The target is an Actinomycetota protein assigned to the polyketide cyclase / dehydrase and lipid transport family, and the sequence used here may be just one domain of it.

Target: MRYRPITAGLAAAAACTVAAAYCAWVRPWVMTWGATEDEVAAKLPGDELLPGADGIATRAITIDAPPAAVYPWLAQMGPSPRGGAYTYDWIENLLGLDMHSTDRVLEEYQHPAVGDTIGHGAEASRIEIAEPDHAFVTRTADGDWVWSFTLVPVGQSTRLISRNRFRLPGLGKKLAMIPMEPGSLIMERKMLQGIKERAEALAHAE

Starting minibinder, 82 residues: SFRRLFERLLDGFEEIFHDQFRDEVGDERIEAMFRLLRRKYRPEVRRAGDDPRRQLRVLSSFFRTMRGLIFEFHSLQHARSQ

Modelled complex:
Amino acid sequence: MRYRPITAGLAAAAACTVAAAYCAWVRPWVMTWGATEDEVAAKLPGDELLPGADGIATRAITIDAPPAAVYPWLAQMGPSPRGGAYTYDWIENLLGLDMHSTDRVLEEYQHPAVGDTIGHGAEASRIEIAEPDHAFVTRTADGDWVWSFTLVPVGQSTRLISRNRFRLPGLGKKLAMIPMEPGSLIMERKMLQGIKERAEALAHAE
Amino acid sequence: SFRRLFERLLDGFEEIFHDQFRDEVGDERIEAMFRLLRRKYRPEVRRAGDDPRRQLRVLSSFFRTMRGLIFEFHSLQHARSQ
């Protein structure tokens, strides 16, 4: 049986080239989709909660509605009985997250308090900042994941900035995260558009 | 059943690809791509039956294919945003 070490070497070099292209070119875009350079560089509410992050994703969208029409959708976010995450519910529910995205403002969730818990078990998060029309920030119980939403008015519109800061202890978690990053863009892009649609509909109904 | 689960995965990923990539790829090409994916995977799902090891191999193959397509289409989106 003949071995073809040159063919194996060419296949390995091609795989390394694809991986390098992803890390150098595609990944920065994946992790900053929709955000301006200034937004990526900005200090945002909640950044102080995990200063030594292993990874940061900053994504943003323009919503043609004022911050007061956007914030209600953040304040109620989370698993049932909360309002869901406005992304692909079928994916989240395959993962056991119990997400049921609503098109209604749920009045019972419009006064989130710092210290409140969203969810239960290992996936539970604590509300760390709840500033109406400005910022909504959660942190996992282990402190290794901080998720912030910042609302910046721009004329009659809002820049909604979603930032995930995370710590990944050990090389295994770091390597496992890289292939999950494109999936996180798909999920978060749907979520941001879902919030946009709901906020714009709410603003138009008023 | 595994057949029903896999059909829901196929339908769900086709929805995702239409939502996320229609501007770069086009709905017709996405539909054609998922017709080919169904033609490829339906026999493999039938052959797997109730064998958990074979089911995992089919799922792993499918998710690697989805990851590769997502990488390709994100690269296209990024190139067009330049």

The target's site is mostly helical. It combines aromatic residues (Tyr22, Trp25, Trp29, Trp90 and the loop residue Tyr88), other nonpolar ones (Val26, Pro179, Pro182, Leu185, Ile186) and the positively charged Arg189 and Lys190. The binder meets it with helices 1 and 3.

All structures and binding effects here are computed, not measured, and may be mistaken. Each mutant is compared with the template, the best design up to that point.

## Mutant 1

What does F71V do in helix 3?

Prediction: It strengthens binding and becomes the template. The binder's Phe71 lies against target Tyr22 and Val26, whereas valine keeps Tyr22 and trades Val26 for Pro182. Binder Phe21, Arg67 and Ile70 gain contacts with target Ile186, Pro179 and Pro182, respectively, while Ile16 and Gln20 each give up an interaction with Ile186. The smaller side chain may let the helix settle closer to the prolines.

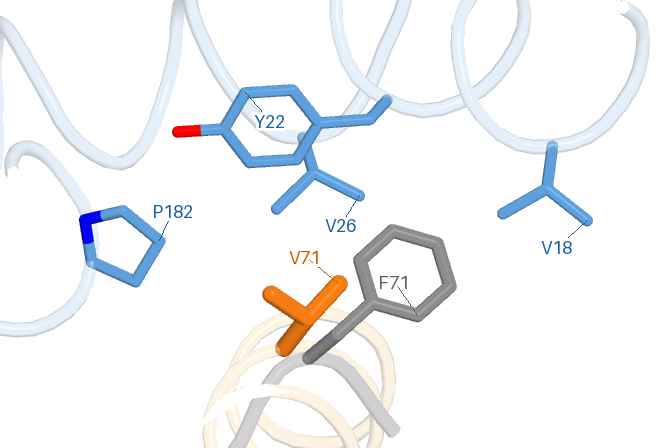
F71V near target Tyr22, Val26 and Pro182, with the old side chain gray, the new one orange and target residues blue. These views use one predicted model apiece and draw its polar contacts as dashes; the discussion ignores those that don't recur across predictions.

## Mutant 2

How does Q20N/E28R/S75A compare?

Prediction: It is neutral, and the template stays. In the binder, Asn20 hydrogen-bonds to target Tyr88 and Arg189 and touches Ile186, just as glutamine does, so a shorter amide seems adequate. Position 28 in helix 2 makes no lasting contact either way, and position 75 only grazes target Trp25 and Val26.

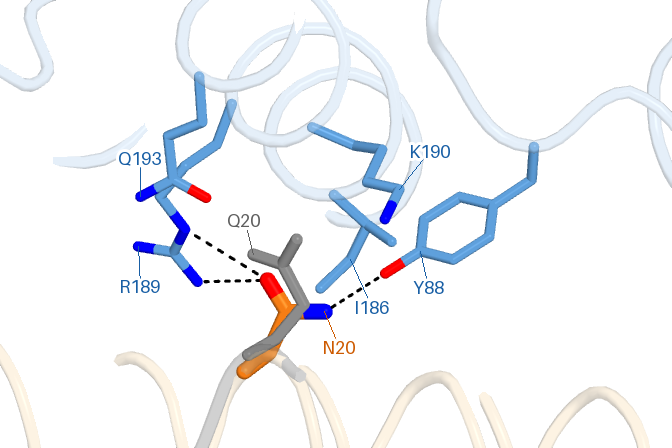
Q20N among target Tyr88, Ile186 and Arg189.

## Mutant 3

What happens with E15D/Q77N/Q82Y?

Prediction: Affinity decreases sharply. Binder positions 15 and 82 have no stable contacts before or after. At 77, in helix 3, asparagine stays against target Trp29 and hydrogen-bonds to it, but loses glutamine's bond to Arg189. Binder Ala79 also leaves target Trp25. Shorter reach at 77 is a plausible cause, though it is not tested alone.

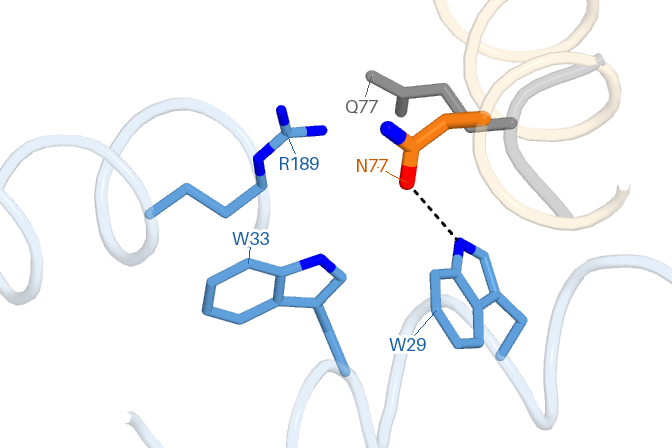
Q77N beside target Trp29, Trp33 and Arg189.

## Mutant 4

How does helix 1 respond to L5Q/I16L/F21P?

Prediction: The mutant ranks far lower and docks differently. Binder residue 16 moves from target Tyr88, Trp90 and Ile91 to Trp29, Leu185 and Arg189. Residue 5 newly meets target Trp90, and residue 21 loses Ile186. Proline lacks the backbone NH that a helix relies on, making it a suspect among the three changes.

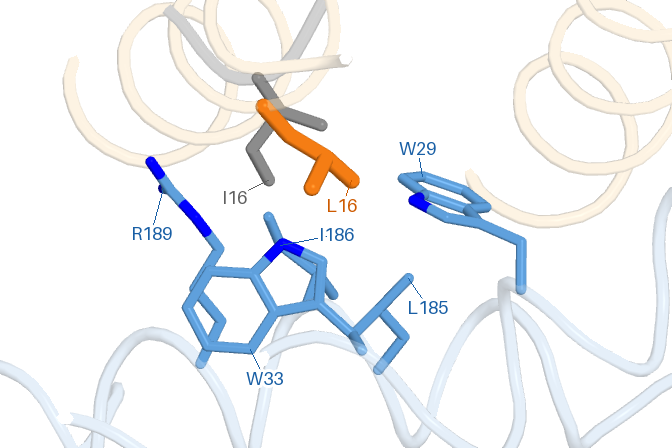
I16L near target Trp29, Leu185 and Arg189, with the old binder overlaid on the new pose.

## Mutant 5

Is I16F/Q20R/V71I more or less likely to bind?

Prediction: Much less likely, with no reliable docking arrangement to inspect. All three binder side chains grow at occupied parts of the interface, which could cause crowding. Arg20 would also bring a positive charge to where glutamine bonds with target Arg189.

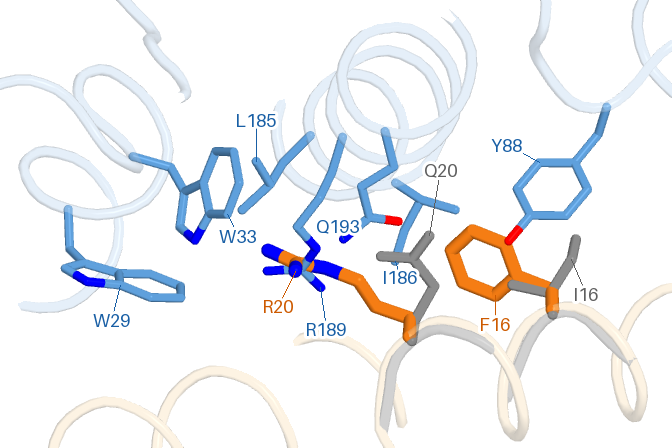
I16F/Q20R overlaid on the template's pose, near target Tyr88, Ile186 and Arg189.

## Mutant 6

What is the effect of D19H in helix 1?

Prediction: Binding weakens greatly. The binder's Asp19 hydrogen-bonds to target Tyr88 and forms a salt bridge with Lys190, but histidine only brushes them. Its bulkier, mostly uncharged ring apparently fits this polar spot poorly, though this mutant cannot tell us which lost interaction matters more.

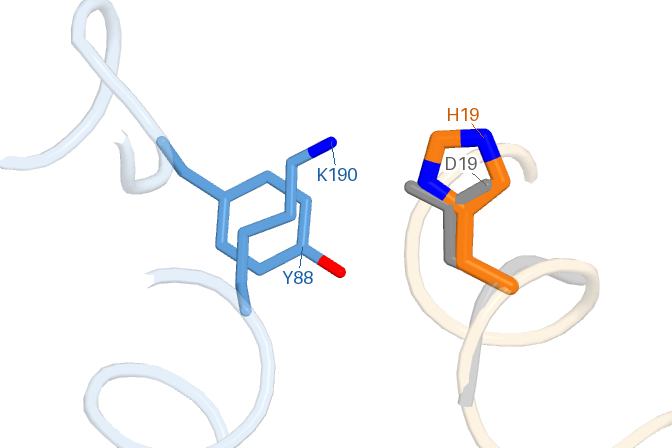
D19H beside target Tyr88 and Lys190.

## Mutant 7

Where does I16V/H74L rank?

Prediction: It ranks higher, and both changes enter the template. Binder Val16 keeps target Tyr88 but releases Trp90 and Ile91. In helix 3, Leu74 retains histidine's packing against target Trp29, Pro182 and Leu185, dropping Val30, Ile186 and a hydrogen bond to the Pro182 backbone. The lost contacts don't explain the gain. Leucine may suit this greasy patch better than a polar ring, but the two changes are not separated.

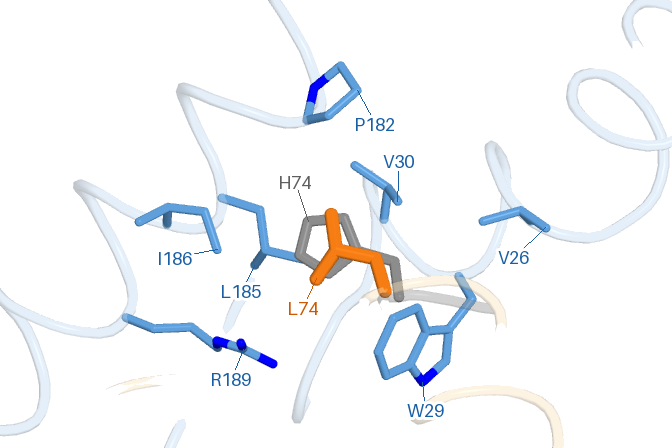
H74L among target Trp29, Pro182, Leu185 and Ile186.

## Mutant 8

What does A79L do near the end of helix 3?

Prediction: It is strongly deleterious. The binder's Ala79 rests on target Trp25, while leucine finds no lasting partner and the binder shifts on the target. A larger hydrophobic side chain evidently does not guarantee more packing.

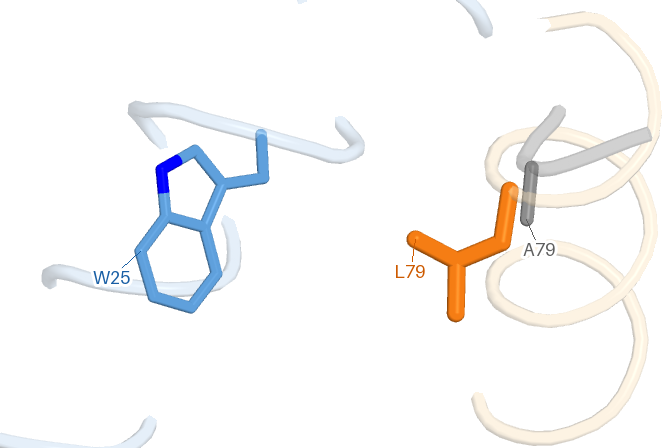
A79L near target Trp25.

## Mutant 9

And A79K, at the same position?

Prediction: Affinity is about unchanged, so the template keeps alanine. Lysine also loses target Trp25. Binder Leu74 gains target Ile186, while Val71 loses Tyr22, Gln77 loses its packing on Trp29, and His78 loses its bond to the Trp25 backbone. Neither size nor the missing Trp25 contact, then, explains leucine's result. Perhaps flexible, charged lysine can turn toward water more easily.

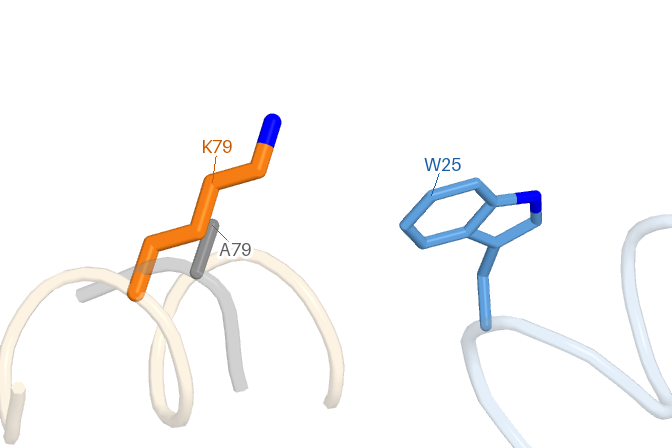
A79K near target Trp25.

## Mutant 10

How does L5R/F13V/L74Q fare?

Prediction: It weakens binding substantially and adopts another pose. Binder residue 13 leaves target Trp90 for Ile186, and Arg5 now lies on Trp90. Residue 74 moves from target Trp29, Pro182 and Leu185 to Trp25 and Val26. Altering hydrophobic contacts on both helices at once may undo the original fit.

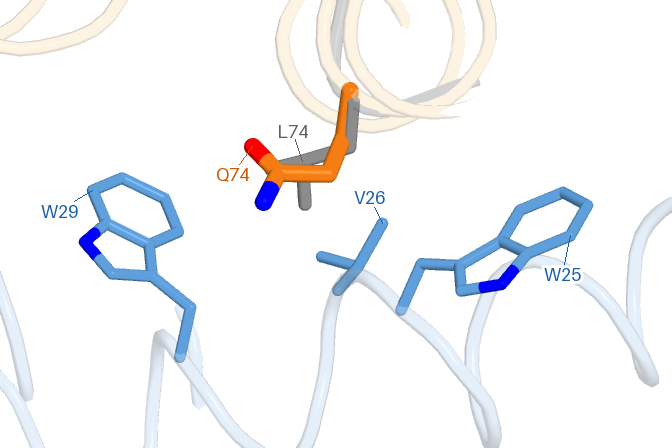
L74Q near target Trp25, Val26 and Trp29, with the old binder overlaid on the new pose.

## Mutant 11

What comes of L5P/D19L/F21H?

Prediction: It is far less likely to bind, and the model settles on no trustworthy pose. Proline could disturb the binder's helix 1, Leu19 cannot hydrogen-bond to target Tyr88 or pair with Lys190, and His21 is a more polar partner for Ile186. Any of these could contribute.

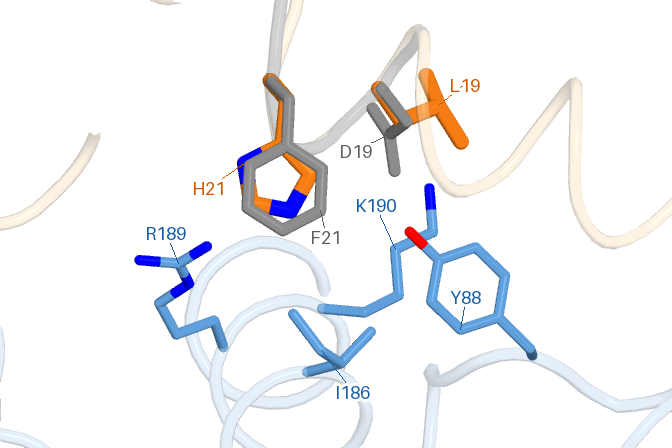
D19L/F21H overlaid on the template's pose, near target Tyr88, Ile186 and Lys190.

## Mutant 12

What does R67H/Q77E/H78F do along helix 3?

Prediction: Affinity increases, and this is the new template. Binder His67 keeps the contact with target Pro179 and adds a hydrogen bond to its backbone. Glu77 stays on target Trp29 and turns the hydrogen bond with Arg189 into a salt bridge. Phe78 gives up histidine's hydrogen bonds to target Trp25 but packs against Trp25, Val26 and Trp29. Binder Leu74 also reaches target Ile186, and the Gln20 backbone bonds to Arg189. Each change looks chemically suitable, but none can take sole credit.

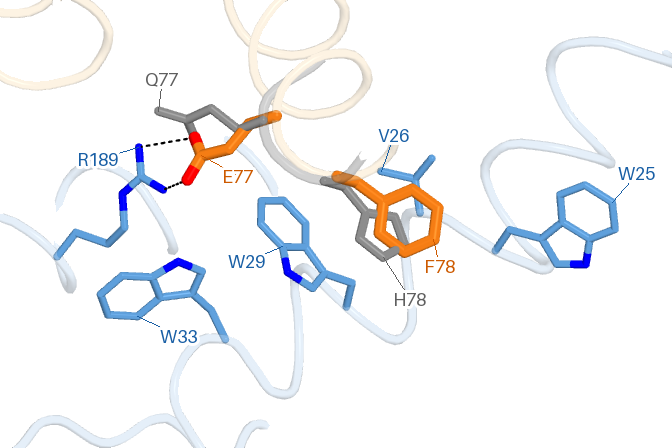
Q77E/H78F against target Trp25, Val26, Trp29 and Arg189.

## Mutant 13

What follows from L74G?

Prediction: Binding is much weaker. The binder's Leu74 sits among target Trp29, Pro182, Leu185 and Ile186, whereas glycine scarcely reaches Trp29. Binder Phe21 and Ile70 pick up Trp29, but Val71 loses target Tyr22 and Phe78 loses Val26. Glycine probably leaves a hole in the interface and may also loosen the helix.

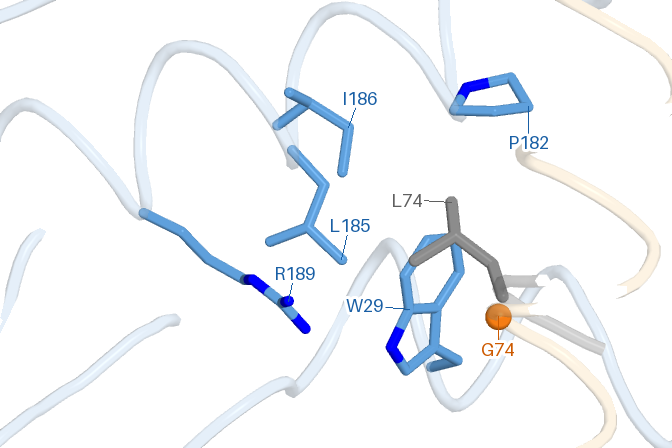
L74G facing target Trp29, Pro182, Leu185 and Ile186.

## Mutant 14

How does F21N/L74Q/E77Y compare with the template?

Prediction: It ranks much lower. Binder Asn21 loses target Ile186, and Tyr77 forfeits the Arg189 salt bridge while hardly touching Trp29. Gln74 keeps most of leucine's partners, apart from Ile186, and bonds to the target's Pro182 backbone. The contacts point more toward positions 21 and 77, although burying a polar amide at 74 may also cost something.

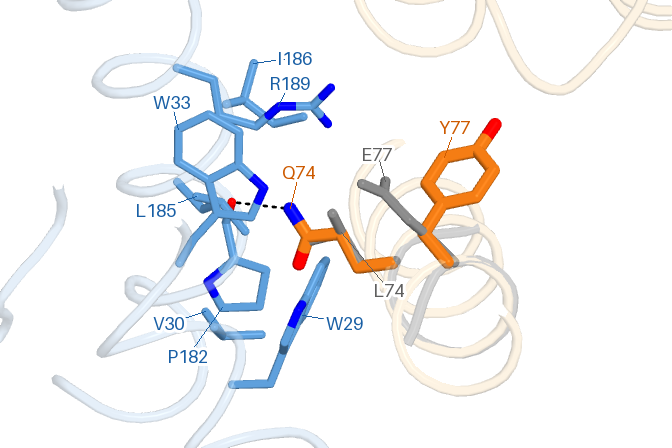
L74Q/E77Y near target Trp29, Pro182, Leu185 and Arg189.

## Mutant 15

What happens with Q20L/H67L?

Prediction: The pair is highly deleterious. Binder Leu20 lies against target Ile186 and Arg189 but cannot make glutamine's side-chain hydrogen bonds to Tyr88, Arg189 and the Ile186 backbone. Leu67 loses target Pro179 entirely. Binder Phe21 and Ile70 also lose their packing, while Glu15 and Asp19 gain some against target Tyr88. Polar groups seem useful at one or both changed positions.

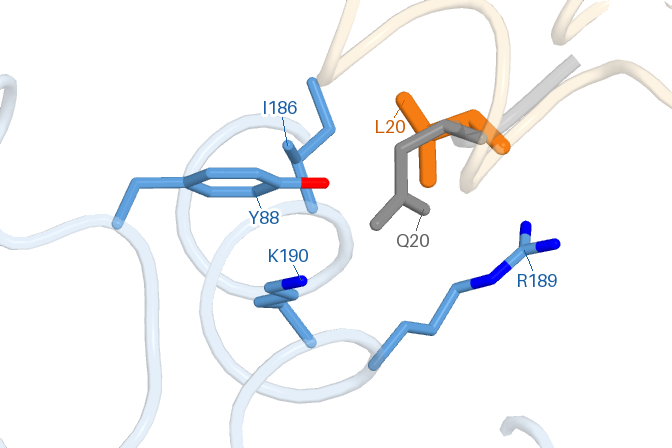
Q20L among target Tyr88, Ile186 and Arg189.

## Mutant 16

Does D19N/F78A alter binding?

Prediction: It ranks about level, and the template is retained. Binder Asn19 keeps the hydrogen bond to target Tyr88 without the Lys190 salt bridge. Ala78 holds only target Trp29, to which binder Ser81 now hydrogen-bonds, and His67 loses its packing on Pro179. Set beside D19H, this suggests that a compact partner for Tyr88 matters more than charge at 19. The ring at 78 also appears dispensable in this combination.

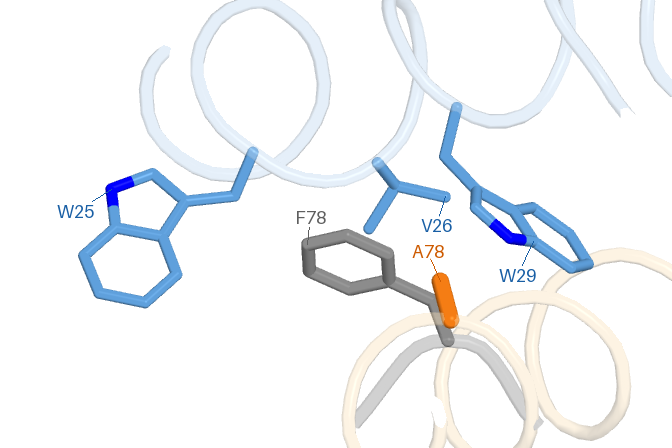
F78A beside target Trp25, Val26 and Trp29.

## Mutant 17

What is the outcome of F21V/E77R?

Prediction: Binding is far less likely, and no dependable pose emerges. In the binder, arginine replaces the salt-bridge partner of target Arg189 with a like charge, and valine may be too short to reach Ile186. Either or both could be responsible.

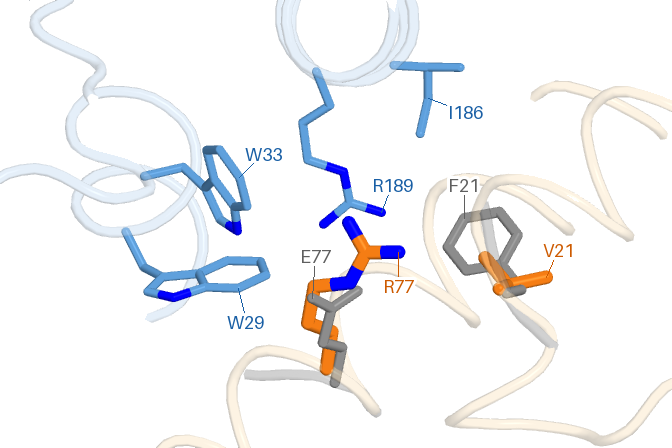
F21V/E77R overlaid on the template's pose, near target Trp29, Ile186 and Arg189.

## What the target wants

The best design overall is mutant 12, which carries I16V/R67H/F71V/H74L/Q77E/H78F. It is predicted to bind far better than the starting design, with a confidently modelled interface.

Final design: SFRRLFERLLDGFEEVFHDQFRDEVGDERIEAMFRLLRRKYRPEVRRAGDDPRRQLRVLSSFFRTMHGLIVEFLSLEFARSQ

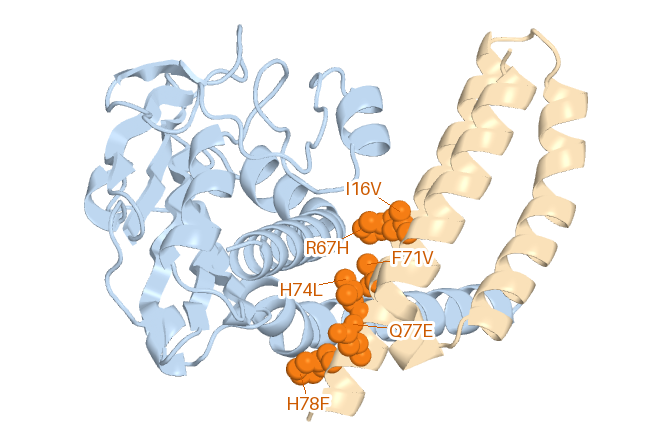
The final complex, with the target pale blue, the binder pale orange and side chains that differ from the start as orange spheres.

On the binder's helix 3, the predictions favor moderately sized hydrophobic residues: leucine at 74 among target Trp29, Pro182, Leu185 and Ile186, and valine at 71 against Tyr22 and Pro182. Around them, the best design places His67 at the target's Pro179 backbone and Glu77 opposite Arg189, though both arrive in a combined mutant. Binder Phe78 covers the target's tryptophans but seems less essential.

On helix 1, the predictions favor compact hydrogen-bonding side chains facing target Tyr88 and Arg189: aspartate or asparagine at 19, and glutamine or asparagine at 20. Binder Phe13, Val16 and Phe21 supply packing against target Trp90, Tyr88 and Ile186, respectively. Every mutant replacing Phe21 ranks far lower, though always with other changes present.

The clearest things to avoid, by the model, are glycine at 74, histidine at 19 and leucine at 79. Combined mutants also argue, less firmly, against prolines in helix 1, positive charges facing target Arg189, and side chains at 20 or 77 that cannot bond to it.